User: The target is ribosomal silencing factor RsfS: MKEDTENLKDFILECLKGKKATQIECMELNVAVPFADYMIFASGRSVKNIRAIAEHVTLQLKHEMNLNANFEGAEGSDWVLIDAGDVVVHLFHPETREQLKLEALWKRRNSDASSGSDG

The starting minibinder is: MSELEKAKEALTSAMRAVSQEELEQIREESGEDDPYGEIFEMMIEPILRMAEKSIEEAENEEDLRRAGRMFYYLVLMLMPAFEQYIEEQ

Modelled complex:
Amino acid sequence: MKEDTENLKDFILECLKGKKATQIECMELNVAVPFADYMIFASGRSVKNIRAIAEHVTLQLKHEMNLNANFEGAEGSDWVLIDAGDVVVHLFHPETREQLKLEALWKRRNSDASSGSDG
Amino acid sequence: MSELEKAKEALTSAMRAVSQEELEQIREESGEDDPYGEIFEMMIEPILRMAEKSIEEAENEEDLRRAGRMFYYLVLMLMPAFEQYIEEQ
């Protein structure tokens, strides 16, 4: 149900805040046939911190919501992807986030599909 | 081998082939100094590994379709983004 997805999104946001992730942004996906309903972007302070945040989120999802989520990042990478089903999370080191600009690109694609509320 | 297992292998092979073809194209356009190829590899690697985990865990065709959609949309965004970035330089 849509309510379950909203609860999942809010739970993940609280996990990220509790682990002191920064620059947390959440985007509802509005592409035609999406793989998820929400995409969340957040920053961690180091490769180890980012992976610790991802491990925490994954464990909390299993413990509190009985949801088996996965995370992946390249070895030594400062970008980690978490797949929680209806919600997908990107965790970055701030410098990598600034270089890749994935969040801005997703915002443009989402805005093109809707009446775009910001410029 | 079951039809599901055949589909898993086919999807895994296709995703890896697409990723390699895109990397090779980026390197051809960038020349000997290839900062964009390195960035693409860094970005595509977790997408591929996540999609492969989803495929491995898939129990039915709908699970596989989701894995394919995840890969498709995540990688599809990368390609136009890199092309636009390169053109604006």
């Amino acid at each position: 149900m849509k309510e379950d997805t909203e609860n999942l999104k809010d739970f993940i946001l609280e996990c990220l805040k509790g682990k002191k992730a920064t620059q947390i942004e959440c985007m509802e996906l509005n592409v035609a046939v999406p793989f998820a309903d929400y995409m969340i972007f957040a920053s961690g302070r180091s490769v180890k911190n980012i992976r610790a945040i991802a491990e925490h989120v994954t464990l909390q999802l299993k413990h509190e919501m009985n949801l088996n989520a996965n995370f992946e990042g390249a070895e030594g990478s400062d970008w980690v992807l978490i797949d929680a089903g209806d919600v997908v999370v990107h965790l970055f080191h701030p410098e990598t986030r600034e270089q890749l600009k994935l969040e801005a690109l997703w915002k443009r694609r989402n805005s093109d599909a809707s009446s775009g509320s910001d410029g | 081998m079951s039809e599901l297992e055949k589909a898993k292998e086919a999807l895994t092979s296709a995703m890896r082939a697409v990723s390699q073809e895109e990397l090779e194209q980026i390197r051809e356009e960038s020349g000997e100094d290839d900062p964009y190829g390195e960035i693409f590899e860094m970005m595509i690697e977790p997408i591929l590994r996540m999609a492969e985990k989803s495929i491995e865990e898939a129990e039915n065709e709908e699970d596989l379709r989701r894995a394919g959609r995840m890969f498709y949309y995540l990688v599809l965004m990368l390609m136009p983004a890199f092309e636009q970035y390169i053109e604006e330089q």

All structures and outcomes here are predictions, untested by experiment.

Binder K53 contacts target N70 and forms a salt bridge with E72, while binder R69 touches target V33. What is the expected outcome of K53→D with R69→I?

Advisor: Probably diminished binding. No reliable pose emerges, but aspartate may repel target E72 where lysine attracts it.

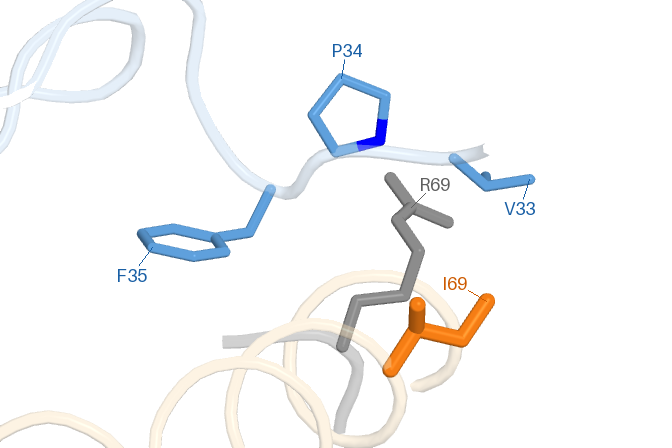
R69→I overlaid on the starting pose near target V33, P34 and F35, with the old side chain gray, the new one orange and target residues blue. In every panel, a dashed line is a polar contact in that particular model; only those that persist from model to model count as bonds in the text.

User: Binder E45 rests on target A74, binder A81 grazes target L105, and binder Q84 has no steady partner. Do E45→K, A81→M and Q84→E impair binding?

Advisor: Yes, predicted binding is impaired. The mutant's placement is uncertain, so contacts cannot show which change is responsible.

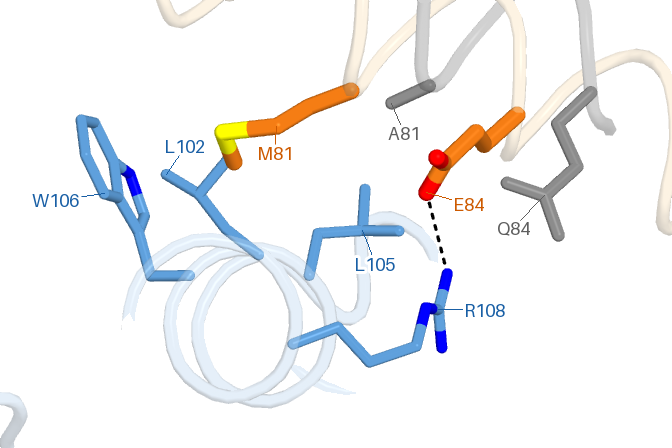
A81→M and Q84→E near target L102, L105, W106 and R108.

User: Binder P46 meets target E72 and G73, binder M50 covers target N70–E72 and L81–D83, and binder L78 lacks steady contact. Are P46→R, M50→H and L78→F bad news?

Advisor: Yes, modelled binding suffers, with no dependable pose. Polar replacements at 46 and 50 may disrupt packing against the target's strands.

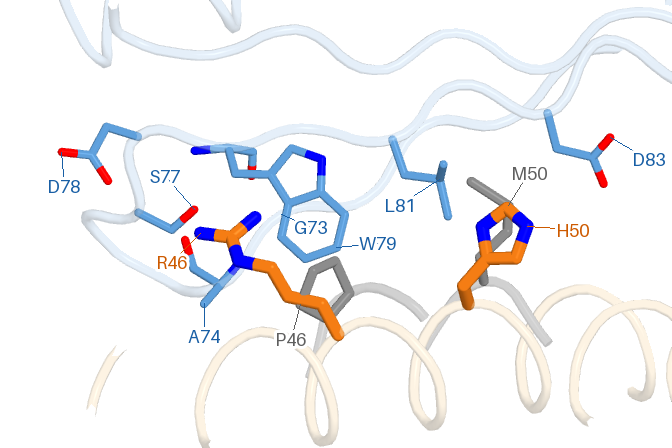
P46→R and M50→H overlaid on the starting pose near target G73, W79, L81 and D83.

User: Neither binder I39 nor M42 steadily touches the target. Is I39→L with M42→E neutral?

Advisor: No, it is predicted to be detrimental. The pose becomes uncertain, and the original contacts do not explain why.

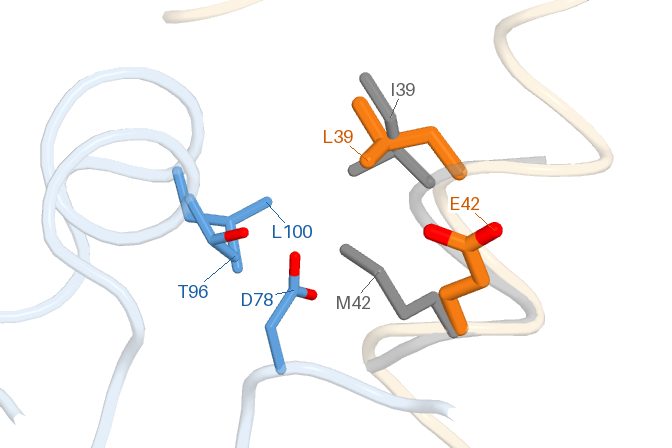
I39→L and M42→E overlaid on the starting pose near target D78, T96 and L100.

User: Binder Y73 contacts target V31, V33, F35 and W106, hydrogen-bonding to V33's backbone. Binder L74 touches target F35, and binder I39 has no steady partner. Which binds more tightly, the I39→V, Y73→F, L74→W mutant or the running best?

Advisor: The running best, in the predictions. The mutant has no convincing pose; losing the tyrosine hydroxyl or crowding in a tryptophan could contribute.

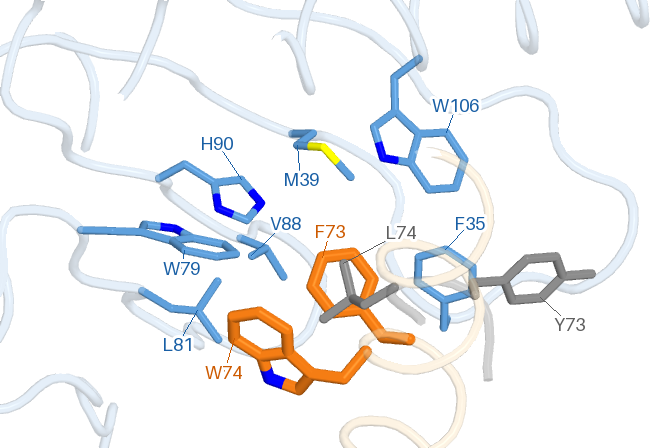
Y73→F and L74→W near target F35, L81, H90 and W106.

User: Binder R49 and R66 form salt bridges with target E72 and D83 respectively, and binder M77 lies against target L102, L105 and W106. What is expected from R49→E, R66→K and M77→F?

Advisor: Probably weaker binding, so the starting design remains the running best. The pose is unresolved, though glutamate beside target E72 suggests repulsion.

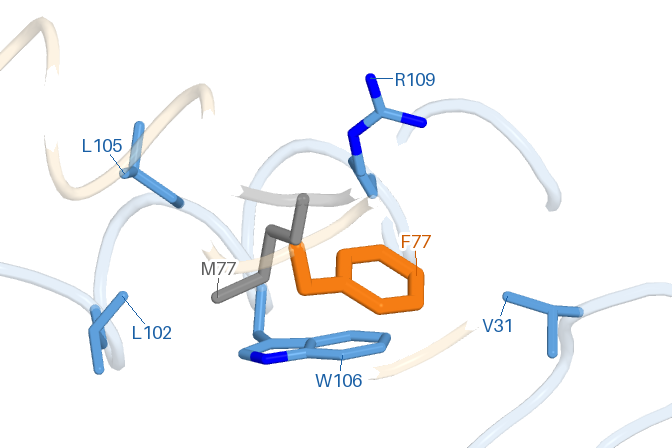
M77→F overlaid on the starting pose near target L102, L105 and W106.

User: Binder L78 has no steady partner, and binder P80 grazes target R109. Do L78→F and P80→E impair binding?

Advisor: No, predicted binding improves greatly, and both carry forward. F78 reaches target W79 and L100, while E80 meets target L105. The larger ring may fill hydrophobic space that leucine leaves open, although neither change is tested alone.

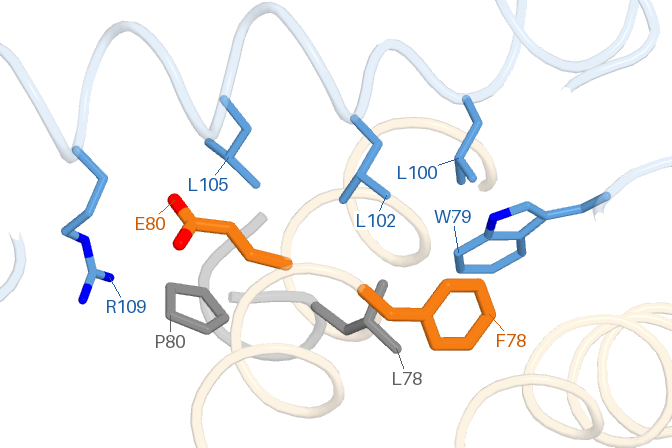
L78→F and P80→E near target W79, L100, L105 and R109.

User: Binder M50 now covers target F71, E72 and L81–D83; the binder's own I39 and F71 lack steady contacts. Are I39→Q, M50→L and F71→Y neutral together?

Advisor: No, they are predicted to be beneficial, and all are kept. L50 sits on target N70–E72 and L81, binder Y71 hydrogen-bonds to target D83, and Q39 remains unengaged. Leucine's fit or the new hydroxyl may account for the gain.

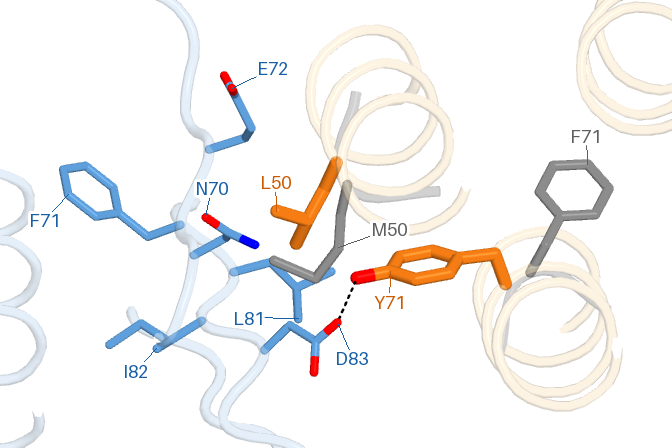
M50→L and F71→Y near target N70, E72, L81 and D83.

User: Binder R49 pairs with target E72, binder M77 contacts target L105, W106 and R109, and binder A81 meets target L100 and L102. Are R49→N, M77→V and A81→V bad news?

Advisor: Yes, computed binding suffers badly. All three positions keep their neighbours, but the salt bridge from 49 disappears, as does binder F78's contact with target L100. Those losses may matter, and branched valines tend to suit helices poorly.

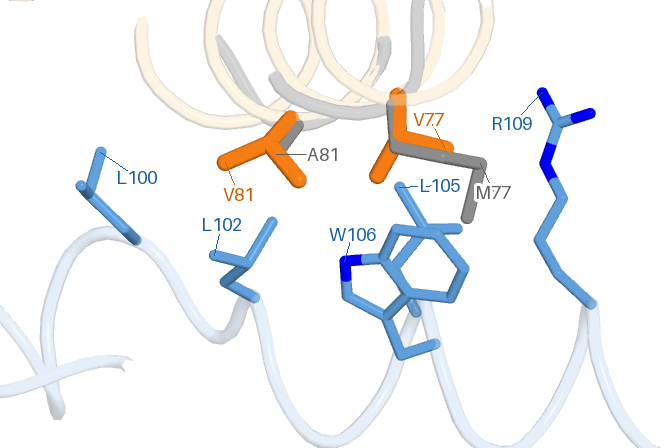
M77→V and A81→V near target L100, L102, L105 and W106.

User: Binder L74, in the third helix, leans on target W106. Is L74→H neutral?

Advisor: No, it improves predicted binding and joins the running best. H74 nestles against target F35, L81 and W106 and hydrogen-bonds to H90. Its ring probably suits a hydrophobic pocket containing a polar partner. Binder Y36, F40 and M42 also gain contacts, although binder Y71 loses its hydrogen bond.

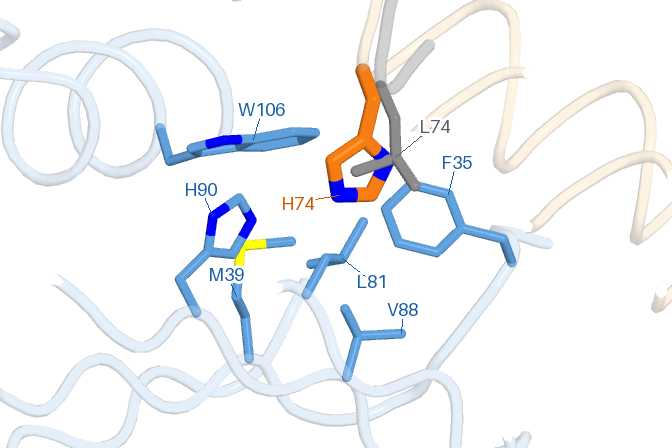
L74→H near target F35, L81, H90 and W106.

User: Binder M77 spans target L105, W106 and R109. Which binds more tightly, the M77→A mutant or the running best?

Advisor: The running best, by a wide predicted margin. Alanine retains only target W106, and binder Y36, F40 and M42 lose contacts too. Methionine's long, flexible side chain appears important for covering this patch.

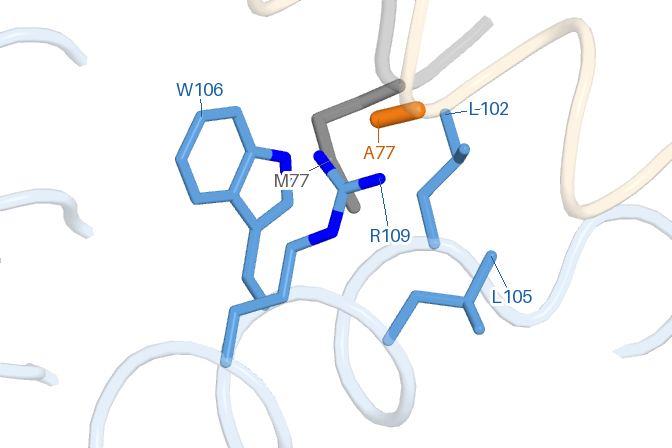
M77→A near target L105, W106 and R109.

User: Binder P46 touches target E72–A74 and W79, binder H74 bonds to target H90, and binder Q84 skims target L105 and R108. What is expected from P46→A, H74→L and Q84→E?

Advisor: Probably unchanged binding, so the running best stays. A46 keeps only target E72 and G73, and L74 hardly engages the pocket. New salt bridges from binder E84 and E88 to target R108 and K101, respectively, may offset those losses.

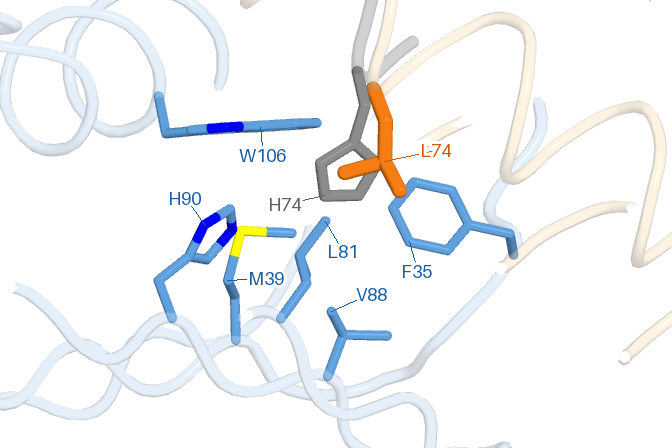
H74→L near target F35, L81, H90 and W106.

User: Binder M77 covers target L105, W106 and R109, binder F78 meets target W79 and L102, and binder Q84 brushes target L105 and R108. Do M77→G, F78→A and Q84→E impair binding?

Advisor: Yes, predicted binding is severely impaired. G77 and A78 scarcely reach the target. E84 again pairs with target R108, but apparently cannot replace so much hydrophobic packing; glycine may also loosen the helix.

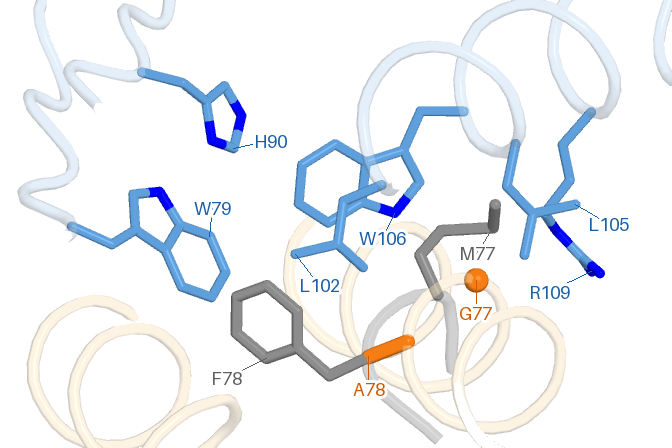
M77→G and F78→A near target W79, L102, L105 and W106.

User: Binder Q84 only skims target L105 and R108. Is Q84→W bad news?

Advisor: Yes, modelled binding suffers. Tryptophan merely grazes target K101, and binder Y36, F40 and M42 lose contacts despite gains elsewhere. Bulk at this edge may shift the binder without finding a pocket.

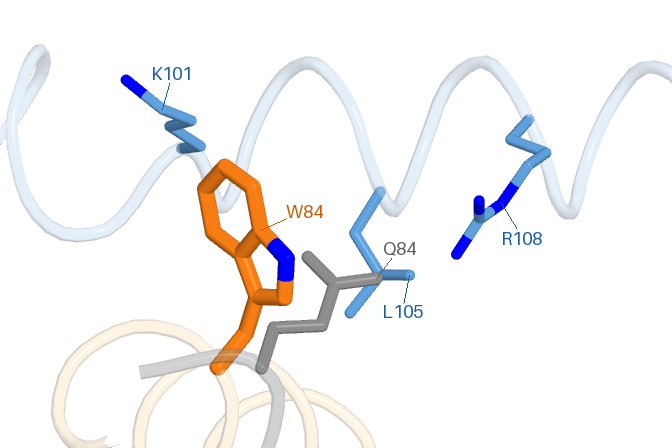
Q84→W near target K101, L105 and R108.

User: Binder Y36 touches target Q99, binder R69 meets target P34, and binder F78 rests on target W79 and L102. Are Y36→V, R69→E and F78→Y neutral together?

Advisor: No, they benefit predicted binding and carry forward. E69 and Y78 keep those partners, while V36 largely withdraws. Binder M43 gains target L102, and binder E88 forms a salt bridge with target K101. The binder may settle more favourably, but no single change can take the credit.

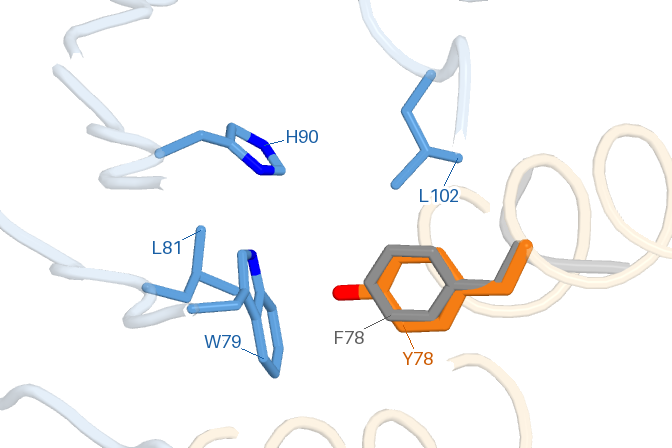
F78→Y near target W79, L81, H90 and L102.

User: Binder A81 sits against target L102. Which binds more tightly, the A81→S mutant or the running best?

Advisor: The running best is predicted to. Serine hydrogen-bonds to target L100's backbone but gives up the L102 packing. That bond may not repay the cost of removing water from a hydroxyl among leucines.

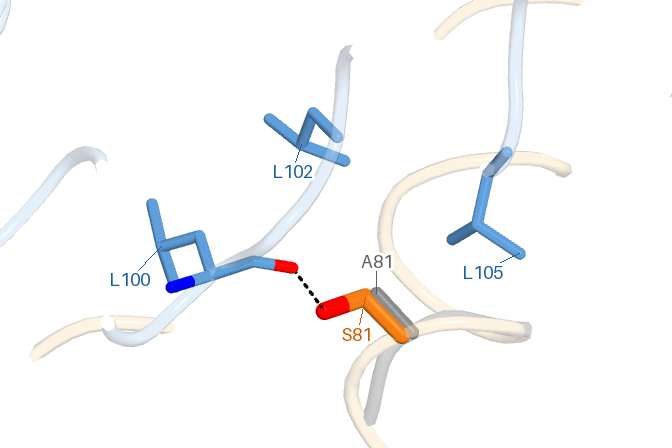
A81→S near target L100, L102 and L105.

User: Which design is best overall?

Advisor: The one carrying Y36→V, I39→Q, M50→L, R69→E, F71→Y, L74→H, L78→Y and P80→E, predicted to bind far better than the start: MSELEKAKEALTSAMRAVSQEELEQIREESGEDDPVGEQFEMMIEPILRLAEKSIEEAENEEDLRRAGEMYYYHVLMYMEAFEQYIEEQ

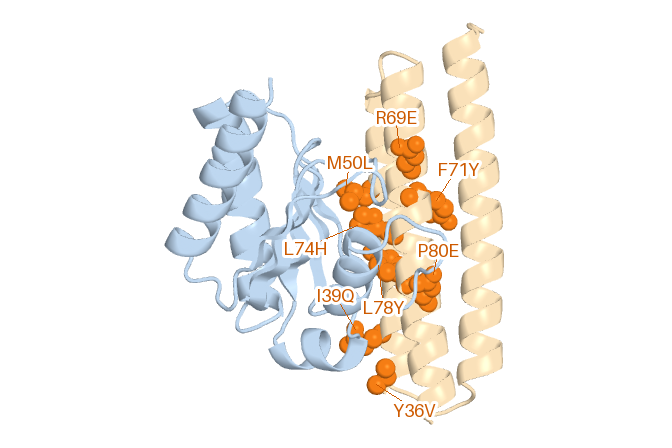
The final complex, with the target pale blue, the binder pale orange and side chains that differ from the start as orange spheres.

User: What does this target want from a binder?

Advisor: The predictions favour a largely hydrophobic centre with well-placed polar partners. On the binder's third helix, single changes give the clearest support: histidine at 74 to reach target H90, long methionine at 77 across target L105, W106 and R109, and small, nonpolar alanine at 81 against target L102. Combined changes suggest an aromatic ring at 78 beside target W79, and keeping binder Y73 against target F35 and W106.

On the second helix, the favoured design places P46 and L50 against the target's strands, with positively charged binder R49 and K53 beside target E72. Binder F40 and M43 cover target L100.

The predictions argue against shortening 77, adding a hydroxyl at 81 or putting tryptophan at 84. Less certainly, since these changes come in groups, they also disfavour acidic residues at 49 or 53 and removing the ring at 78.